# Designing a nanobody against a MerR family regulator

The target is a MerR family transcriptional regulator from Actinocatenispora.

Target sequence: MTELLDIAEVARRSGVSASALRFYERKGLLEADARHGLRRAYRPEVLARLARIRAAQTAGFTLRQIAEILADRPADAALRRLLRDQATTIDAQIERLTEIRDGLRHATTCRHQPLSTCPHFLAAGTDAHR

Starting nanobody, numbered sequentially rather than by an antibody scheme: QVQLVESGGGLVQAGGSLRLSCAASGRTFNINGYGWFRQAPGKEREFVAVVDWGQDFIDYAHSVKGRFTISRDNAKNTVYLQMNSLKPEDTAVYYCAVTLIGGFLMQFDYWGQGTQVTVSS

Predicted starting complex, target first:
Amino acid sequence: MTELLDIAEVARRSGVSASALRFYERKGLLEADARHGLRRAYRPEVLARLARIRAAQTAGFTLRQIAEILADRPADAALRRLLRDQATTIDAQIERLTEIRDGLRHATTCRHQPLSTCPHFLAAGTDAHR
Amino acid sequence: QVQLVESGGGLVQAGGSLRLSCAASGRTFNINGYGWFRQAPGKEREFVAVVDWGQDFIDYAHSVKGRFTISRDNAKNTVYLQMNSLKPEDTAVYYCAVTLIGGFLMQFDYWGQGTQVTVSS
Repeated sequence: MTELLDIAEVARRSGVSASALRFYERKGLLEADARHGLRRAYRPEVLARLARIRAAQTAGFTLRQIAEILADRPADAALRRLLRDQATTIDAQIERLTEIRDGLRHATTCRHQPLSTCPHFLAAGTDAHR
Repeated sequence: QVQLVESGGGLVQAGGSLRLSCAASGRTFNINGYGWFRQAPGKEREFVAVVDWGQDFIDYAHSVKGRFTISRDNAKNTVYLQMNSLKPEDTAVYYCAVTLIGGFLMQFDYWGQGTQVTVSS
């Protein structure tokens, strides 16, 4: 006997609205249990699936890429390249956030008044040749 | 922290076309997707179209499929709705909406104030 969850229960447990659940099912990212005919019912594993989708979206993948990442098949060279390229993109984000953090730390000892006159305060992405 | 401004609405004859635009501003670097919704007088707001960041996941309400096209320009943080073959039943206030990164499409975080579209027979 397998516990099944209706769409309202999945929505409550996952924090994902019923309309989002239906959309992701139509696009093949989720699968309802076919045994229930007209009523949507889901195996409990759908909750872990939704968490993986959320994590992959946060990692910056498109929904098409997420479908490939979560497909029930072995990773190929194209998928491994996709993952590597995204890790490289994240490296750039870490560098930018590191610069921001360092600028904030600098501001705790900066003598400029107001701080907006400090050339090192939150200057990333600006033309600092002024 | 995202502000949305719709434009391009107006009065048009049945069979005509309009192109709606929605410009996002503020903290826009985390936008995952855009949606269009509409609300006619006395009716609940209904889904029209959605597009994700990669522009590969696009969907339409059945009533507009084949007539409306959603698109986005990520460099301009702008989403568009091209509306062709307009019918009087398309008359509504059209709203733009966004989902942030980490959120699910169809579950929108920010909404615009809307733009009126009126289709006369």

All structures and outcomes here are computed predictions, not laboratory measurements.

## 1. Mutant G54A

Problem: What does adding a methyl group through G54A, in the binder's CDR2 loop, do?

Solution: Predicted binding is stronger, and this mutant becomes the working design. Glycine only grazes target T62, whereas alanine packs against it. The closer fit probably outweighs a lost hydrogen bond between binder D52 and the backbone of target L63.

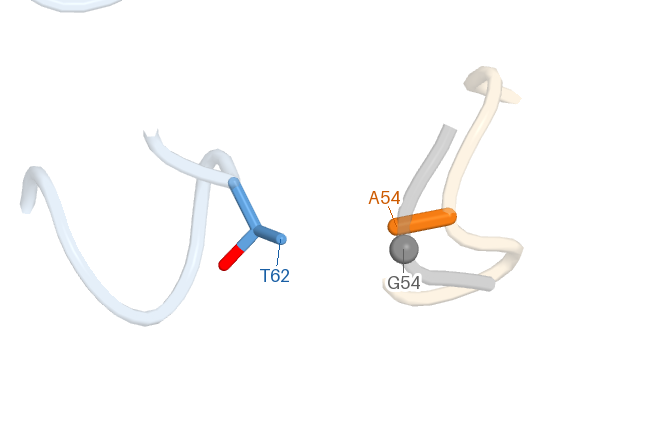
G54A beside target T62, with the old side chain in gray, the new in orange and target residues in blue. In every panel, a dashed line is a polar contact in that particular model; the text follows the consensus of the predictions, so the two can differ.

## 2. Mutant F104L

Problem: How does the CDR3 substitution F104L fare?

Solution: It scores far below the working design. Phenylalanine nestles among target V16, Y24, L50, I53 and R54, while the leucine mutant cannot be placed reliably. This largely hydrophobic pocket seems to need a larger, flatter side chain than leucine.

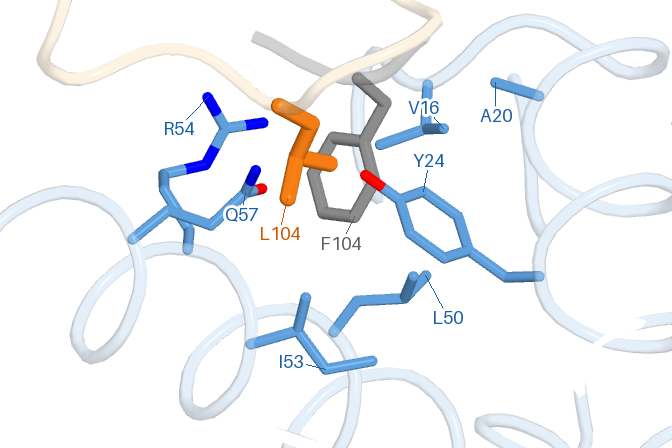
F104L among target V16, Y24, L50, I53 and R54.

## 3. Mutant D59E, I101L

Problem: What happens when D59E in CDR2 is paired with I101L in CDR3?

Solution: Computed binding goes up, and both substitutions are kept. Like aspartate, glutamate rests on target F23 and forms a salt bridge with R26. Binder residue 101 shifts from target T58 to Q57, adding a backbone hydrogen bond there. That bond may help, but neither substitution can be credited alone.

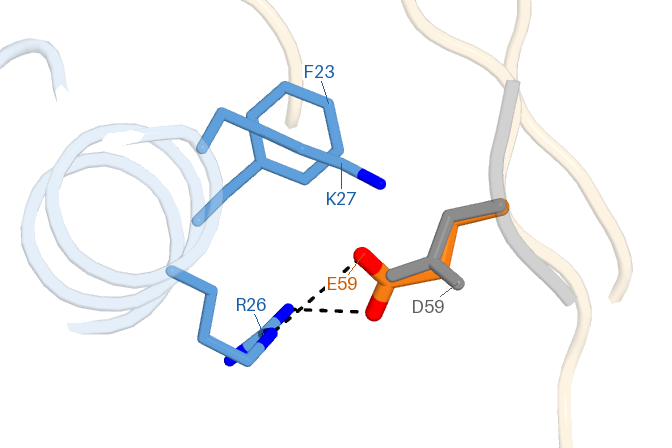
D59E with target F23, R26 and K27.

## 4. Mutant F57R, L101V

Problem: What follows from F57R in CDR2 together with L101V in CDR3?

Solution: Predicted binding is much weaker, with no dependable pose. Binder F57 had lain against target F23, K27, L29 and L63, and binder L101 against target Q57. Arginine may be repelled near target K27, or valine may fit poorly; the effects are not separated.

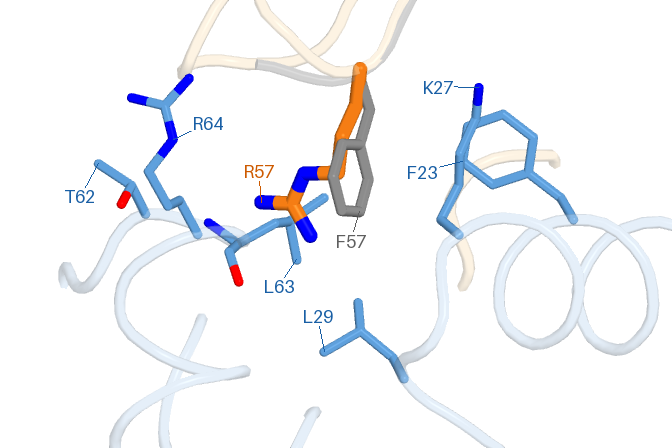
F57R laid onto the earlier design's pose, near target F23, K27, L29 and L63.

## 5. Mutant N30G

Problem: Does removing a CDR1 side chain through N30G change anything?

Solution: The mutant scores below the working design. Neither residue holds a steady contact with the target, but binder L101 loses its backbone hydrogen bond to target Q57. Glycine's flexibility may act indirectly, by unsettling neighbouring loops.

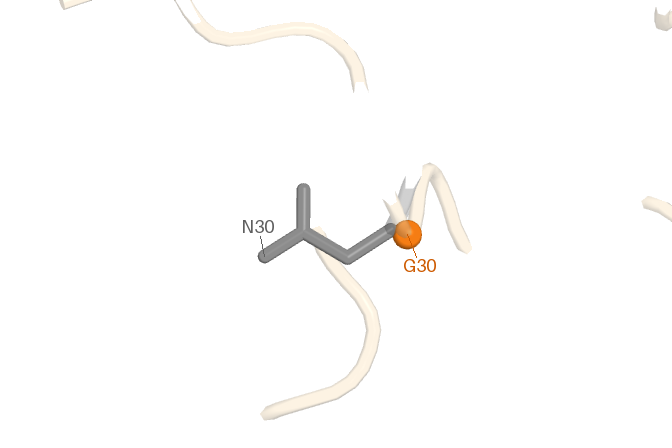
N30G, with no target residue close enough to draw.

## 6. Mutant W53N

Problem: W53N swaps a CDR2 indole for a small amide. What is the result?

Solution: Computed binding drops sharply. Tryptophan leans on target T62, and with asparagine the binder's placement becomes uncertain. The broad ring plausibly supplies packing or loop support that a small polar group cannot.

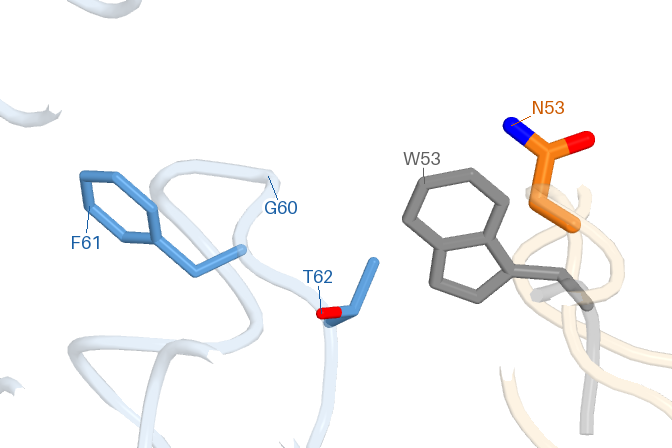
W53N beside target G60, F61 and T62.

## 7. Mutant I58T

Problem: How does I58T, which puts a hydroxyl into CDR2, compare?

Solution: It scores above the working design and replaces it. Both residues merely brush target K27. Elsewhere, binder F57 stops packing against target F23, and binder L105 against target Y24. These contacts do not explain the gain.

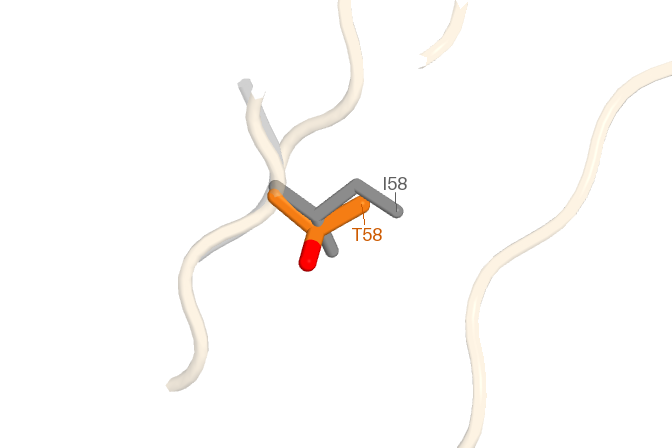
I58T, with no target residue near enough to show.

## 8. Mutant W53D, L105I

Problem: What do W53D in CDR2 and L105I in CDR3 do together?

Solution: They make predicted binding far weaker, leaving no trustworthy pose. Binder W53 had covered target T62, while L105 packed against target F23 and hydrogen-bonded through its backbone to Y24. Losing tryptophan could suffice, judging by W53N, so isoleucine's own effect is unknown.

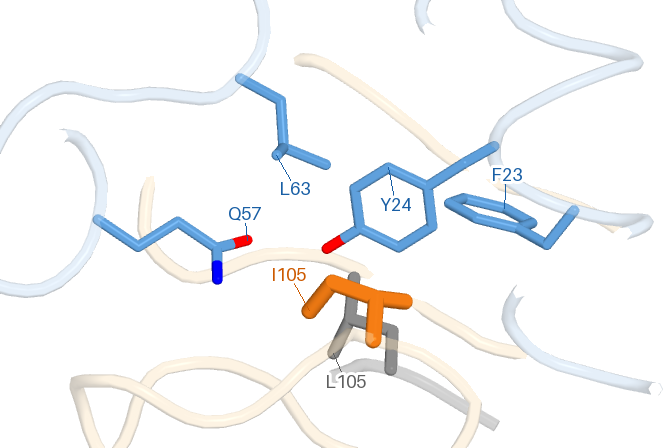
L105I with target F23, Y24, Q57 and L63.

## 9. Mutant M106G

Problem: Which way does the CDR3 substitution M106G move computed binding?

Solution: It goes far down. Methionine spreads across target S19, A20 and F23, whereas glycine offers only a backbone hydrogen bond to S19. Binder L105 regains its packing against target Y24, apparently too little to replace the missing nonpolar surface.

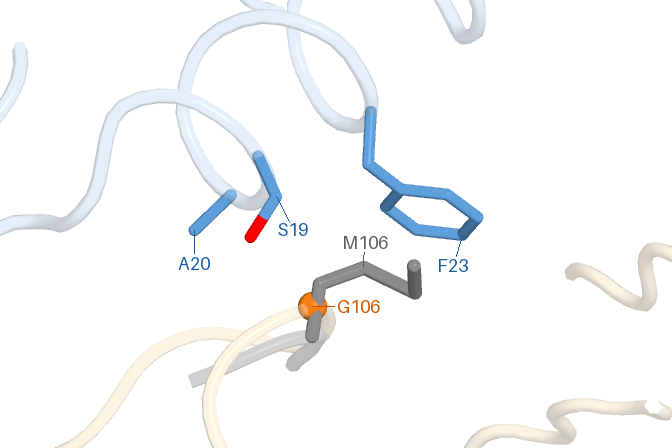
M106G beside target S19, A20 and F23.

## 10. Mutant G103H

Problem: G103H adds an imidazole ring to CDR3. How does the mutant score?

Solution: It lands far below the working design. The backbone hydrogen bond to target Q57 survives, and binder L105 gains packing against target Y24, but binder L101 no longer packs against target Q57. The added bulk may shift how the loop sits.

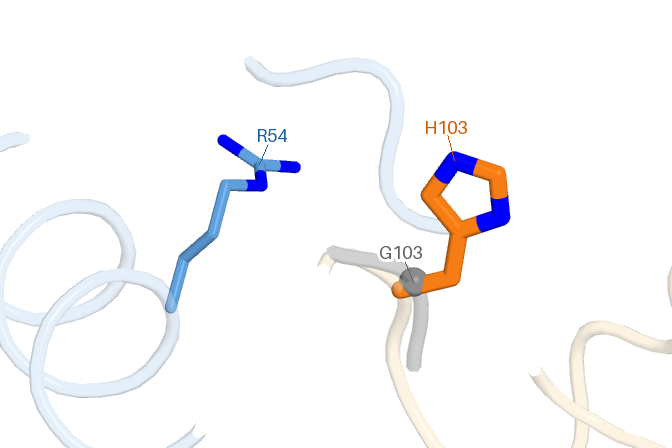
G103H next to target R54.

## 11. Mutant E59D, G102L

Problem: What comes of combining E59D in CDR2 with G102L in CDR3?

Solution: Predicted binding weakens greatly, and no clear pose emerges. Binder E59 had touched target F23 and paired with R26 and K27, while the G102 backbone hydrogen-bonded to target R54. Earlier designs accommodate D59, so crowding by leucine is plausible, but neither substitution is isolated.

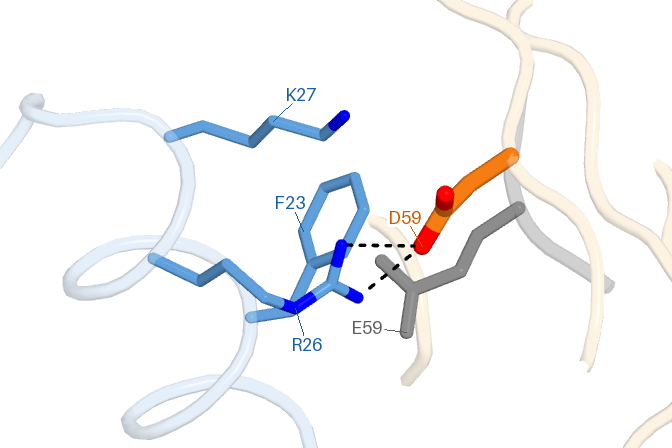
E59D with target F23, R26 and K27.

## 12. Mutant M106F

Problem: What is the effect of an aromatic ring in CDR3 through M106F?

Solution: Computed binding falls steeply, and the mutant lacks a convincing pose. Since glycine also does poorly here, the patch formed by target S19, A20 and F23 seems to favor methionine's combination of reach and flexibility.

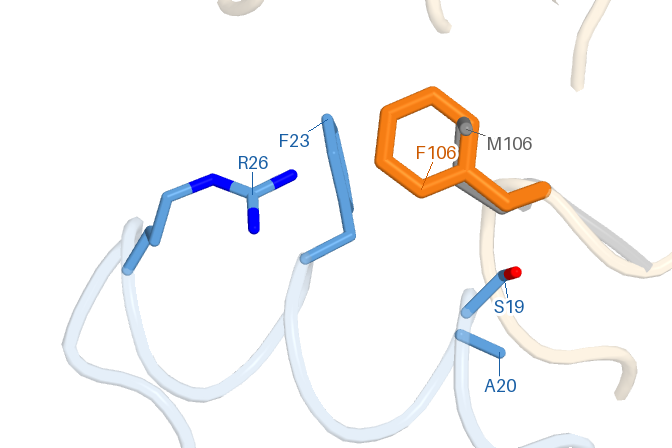
M106F overlaid on the earlier pose, near target S19, A20, F23 and R26.

## 13. Mutant D56G

Problem: D56G removes a negative charge from CDR2. What happens?

Solution: The mutant scores far below the working design. Aspartate hydrogen-bonds to target T62 and the backbone of L63 and R64, and also packs and forms a salt bridge with R64. Glycine has no side chain to build this network, which probably explains why no reliable pose remains.

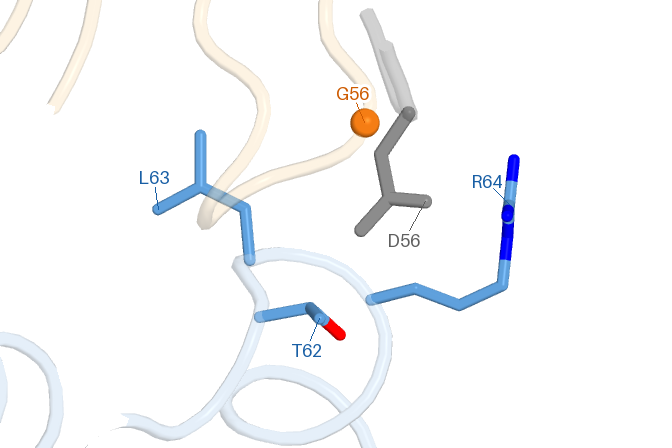
D56G overlaid on the earlier pose, beside target T62, L63 and R64.

## 14. Mutant F57Y, L105D

Problem: How does the binder respond to F57Y in CDR2 plus L105D in CDR3?

Solution: Its predicted binding is much weaker, and its placement is unresolved. Binder F57 had rested on target K27 and L63, and binder L105 on target F23. Burying a charge beside that ring could be costly, though tyrosine's hydroxyl may also contribute.

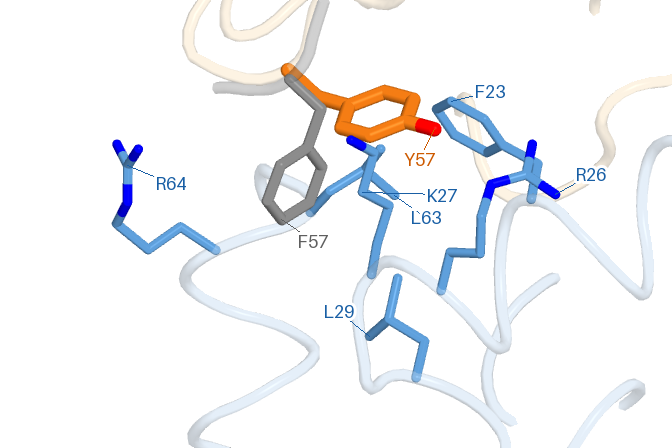
F57Y set onto the earlier pose, near target F23, K27, L29 and L63.

## 15. Mutant V50L, D56L

Problem: V50L and D56L introduce two leucines into CDR2. How do they fare?

Solution: Computed binding goes down a long way, with no credible pose. Binder V50 had packed against target F23, where leucine might be cramped. At binder position 56, leucine cannot reproduce aspartate's polar bonds to target T62, L63 and R64. Either could be responsible.

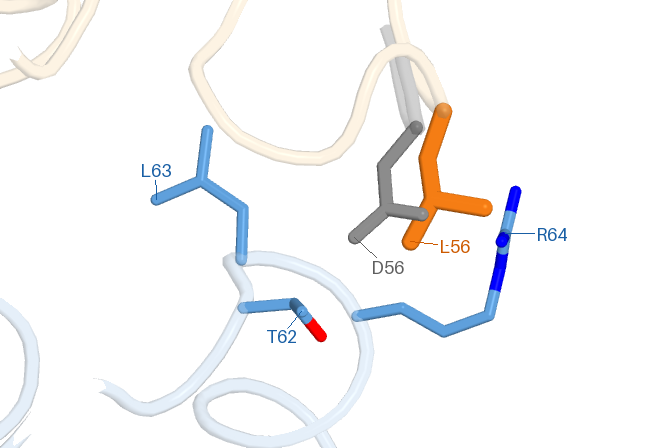
D56L from the double mutant, laid onto the earlier pose beside target T62, L63 and R64.

## 16. Mutant D56L

Problem: What does D56L do alone?

Solution: It too scores far below the working design and yields no dependable pose, so the drop does not require V50L. With both glycine and leucine faring badly, the site around target R64 appears to need aspartate's charge and hydrogen bonds.

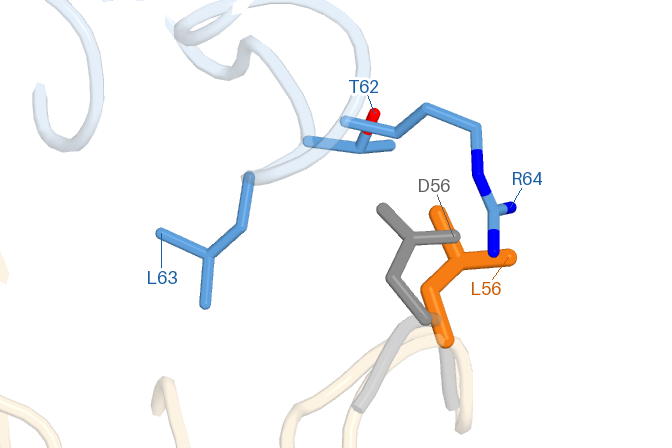
D56L alone, laid onto the earlier pose beside target T62, L63 and R64.

## 17. Mutant D52E

Problem: D52E lengthens an acidic CDR2 side chain by one carbon. What results?

Solution: Predicted binding is far weaker. Aspartate sits against target L63, while the glutamate mutant cannot be positioned with confidence. Because the charge is unchanged, length or geometry is the likely constraint.

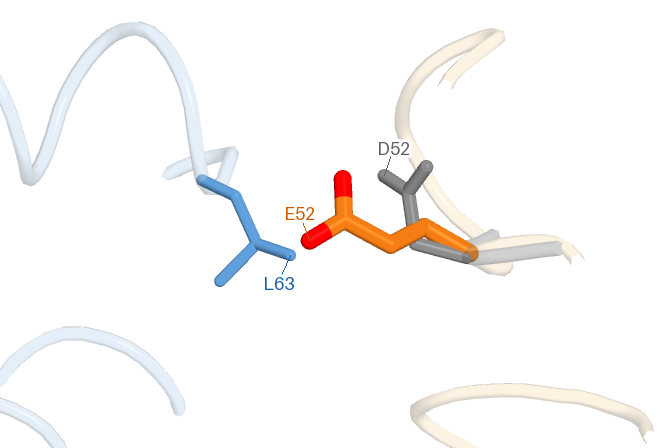
D52E overlaid on the earlier pose, next to target L63.

## 18. Mutant F57Q

Problem: How does F57Q, trading a CDR2 ring for an amide, compare?

Solution: Computed binding drops heavily, leaving the pose uncertain. Phenylalanine packs against target K27 and L63, whose hydrocarbon portions probably suit a nonpolar ring. The arginine and tyrosine mutants fit this reading, although each carries a second substitution.

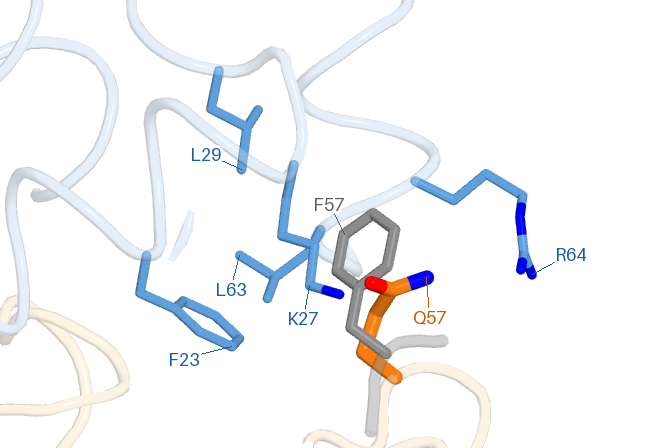
F57Q set onto the earlier pose, near target F23, K27, L29 and L63.

## What the predictions favor

The best design is mutant 7, carrying G54A, I58T, D59E and I101L. It scores far above the start, and its interface is predicted with moderate confidence.

Final sequence: QVQLVESGGGLVQAGGSLRLSCAASGRTFNINGYGWFRQAPGKEREFVAVVDWAQDFTEYAHSVKGRFTISRDNAKNTVYLQMNSLKPEDTAVYYCAVTLLGGFLMQFDYWGQGTQVTVSS

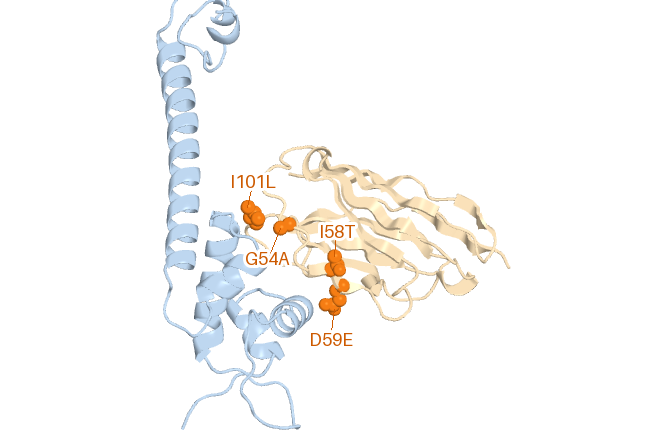
The final complex, with the target pale blue, the binder pale orange and side chains that differ from the start as orange spheres.

In the binder's CDR3, the predictions favor an aromatic F104 in the pocket around target Y24, L50 and I53, and a flexible, nonpolar M106 across target S19, A20 and F23. Glycine is preferred to histidine at binder position 103. Binder L101, G102 and L105 add backbone hydrogen bonds, though their side-chain preferences are tested only in pairs.

In CDR2, they favor D56 bonding to target T62, L63 and R64, with binder W53 and A54 against target T62, a short D52 beside target L63, and F57 against target K27 and L63. An acid at binder position 59 complements target R26 and K27, and threonine is preferred at 58 for reasons the contacts leave open.

The predictions argue against removing the binder's D56 carboxylate, replacing its interface rings with smaller or polar groups, adding bulk at 52, 103 or 106, and putting glycine at 30 or 106. Even conservative substitutions such as F104L and D52E can cost a great deal of predicted binding.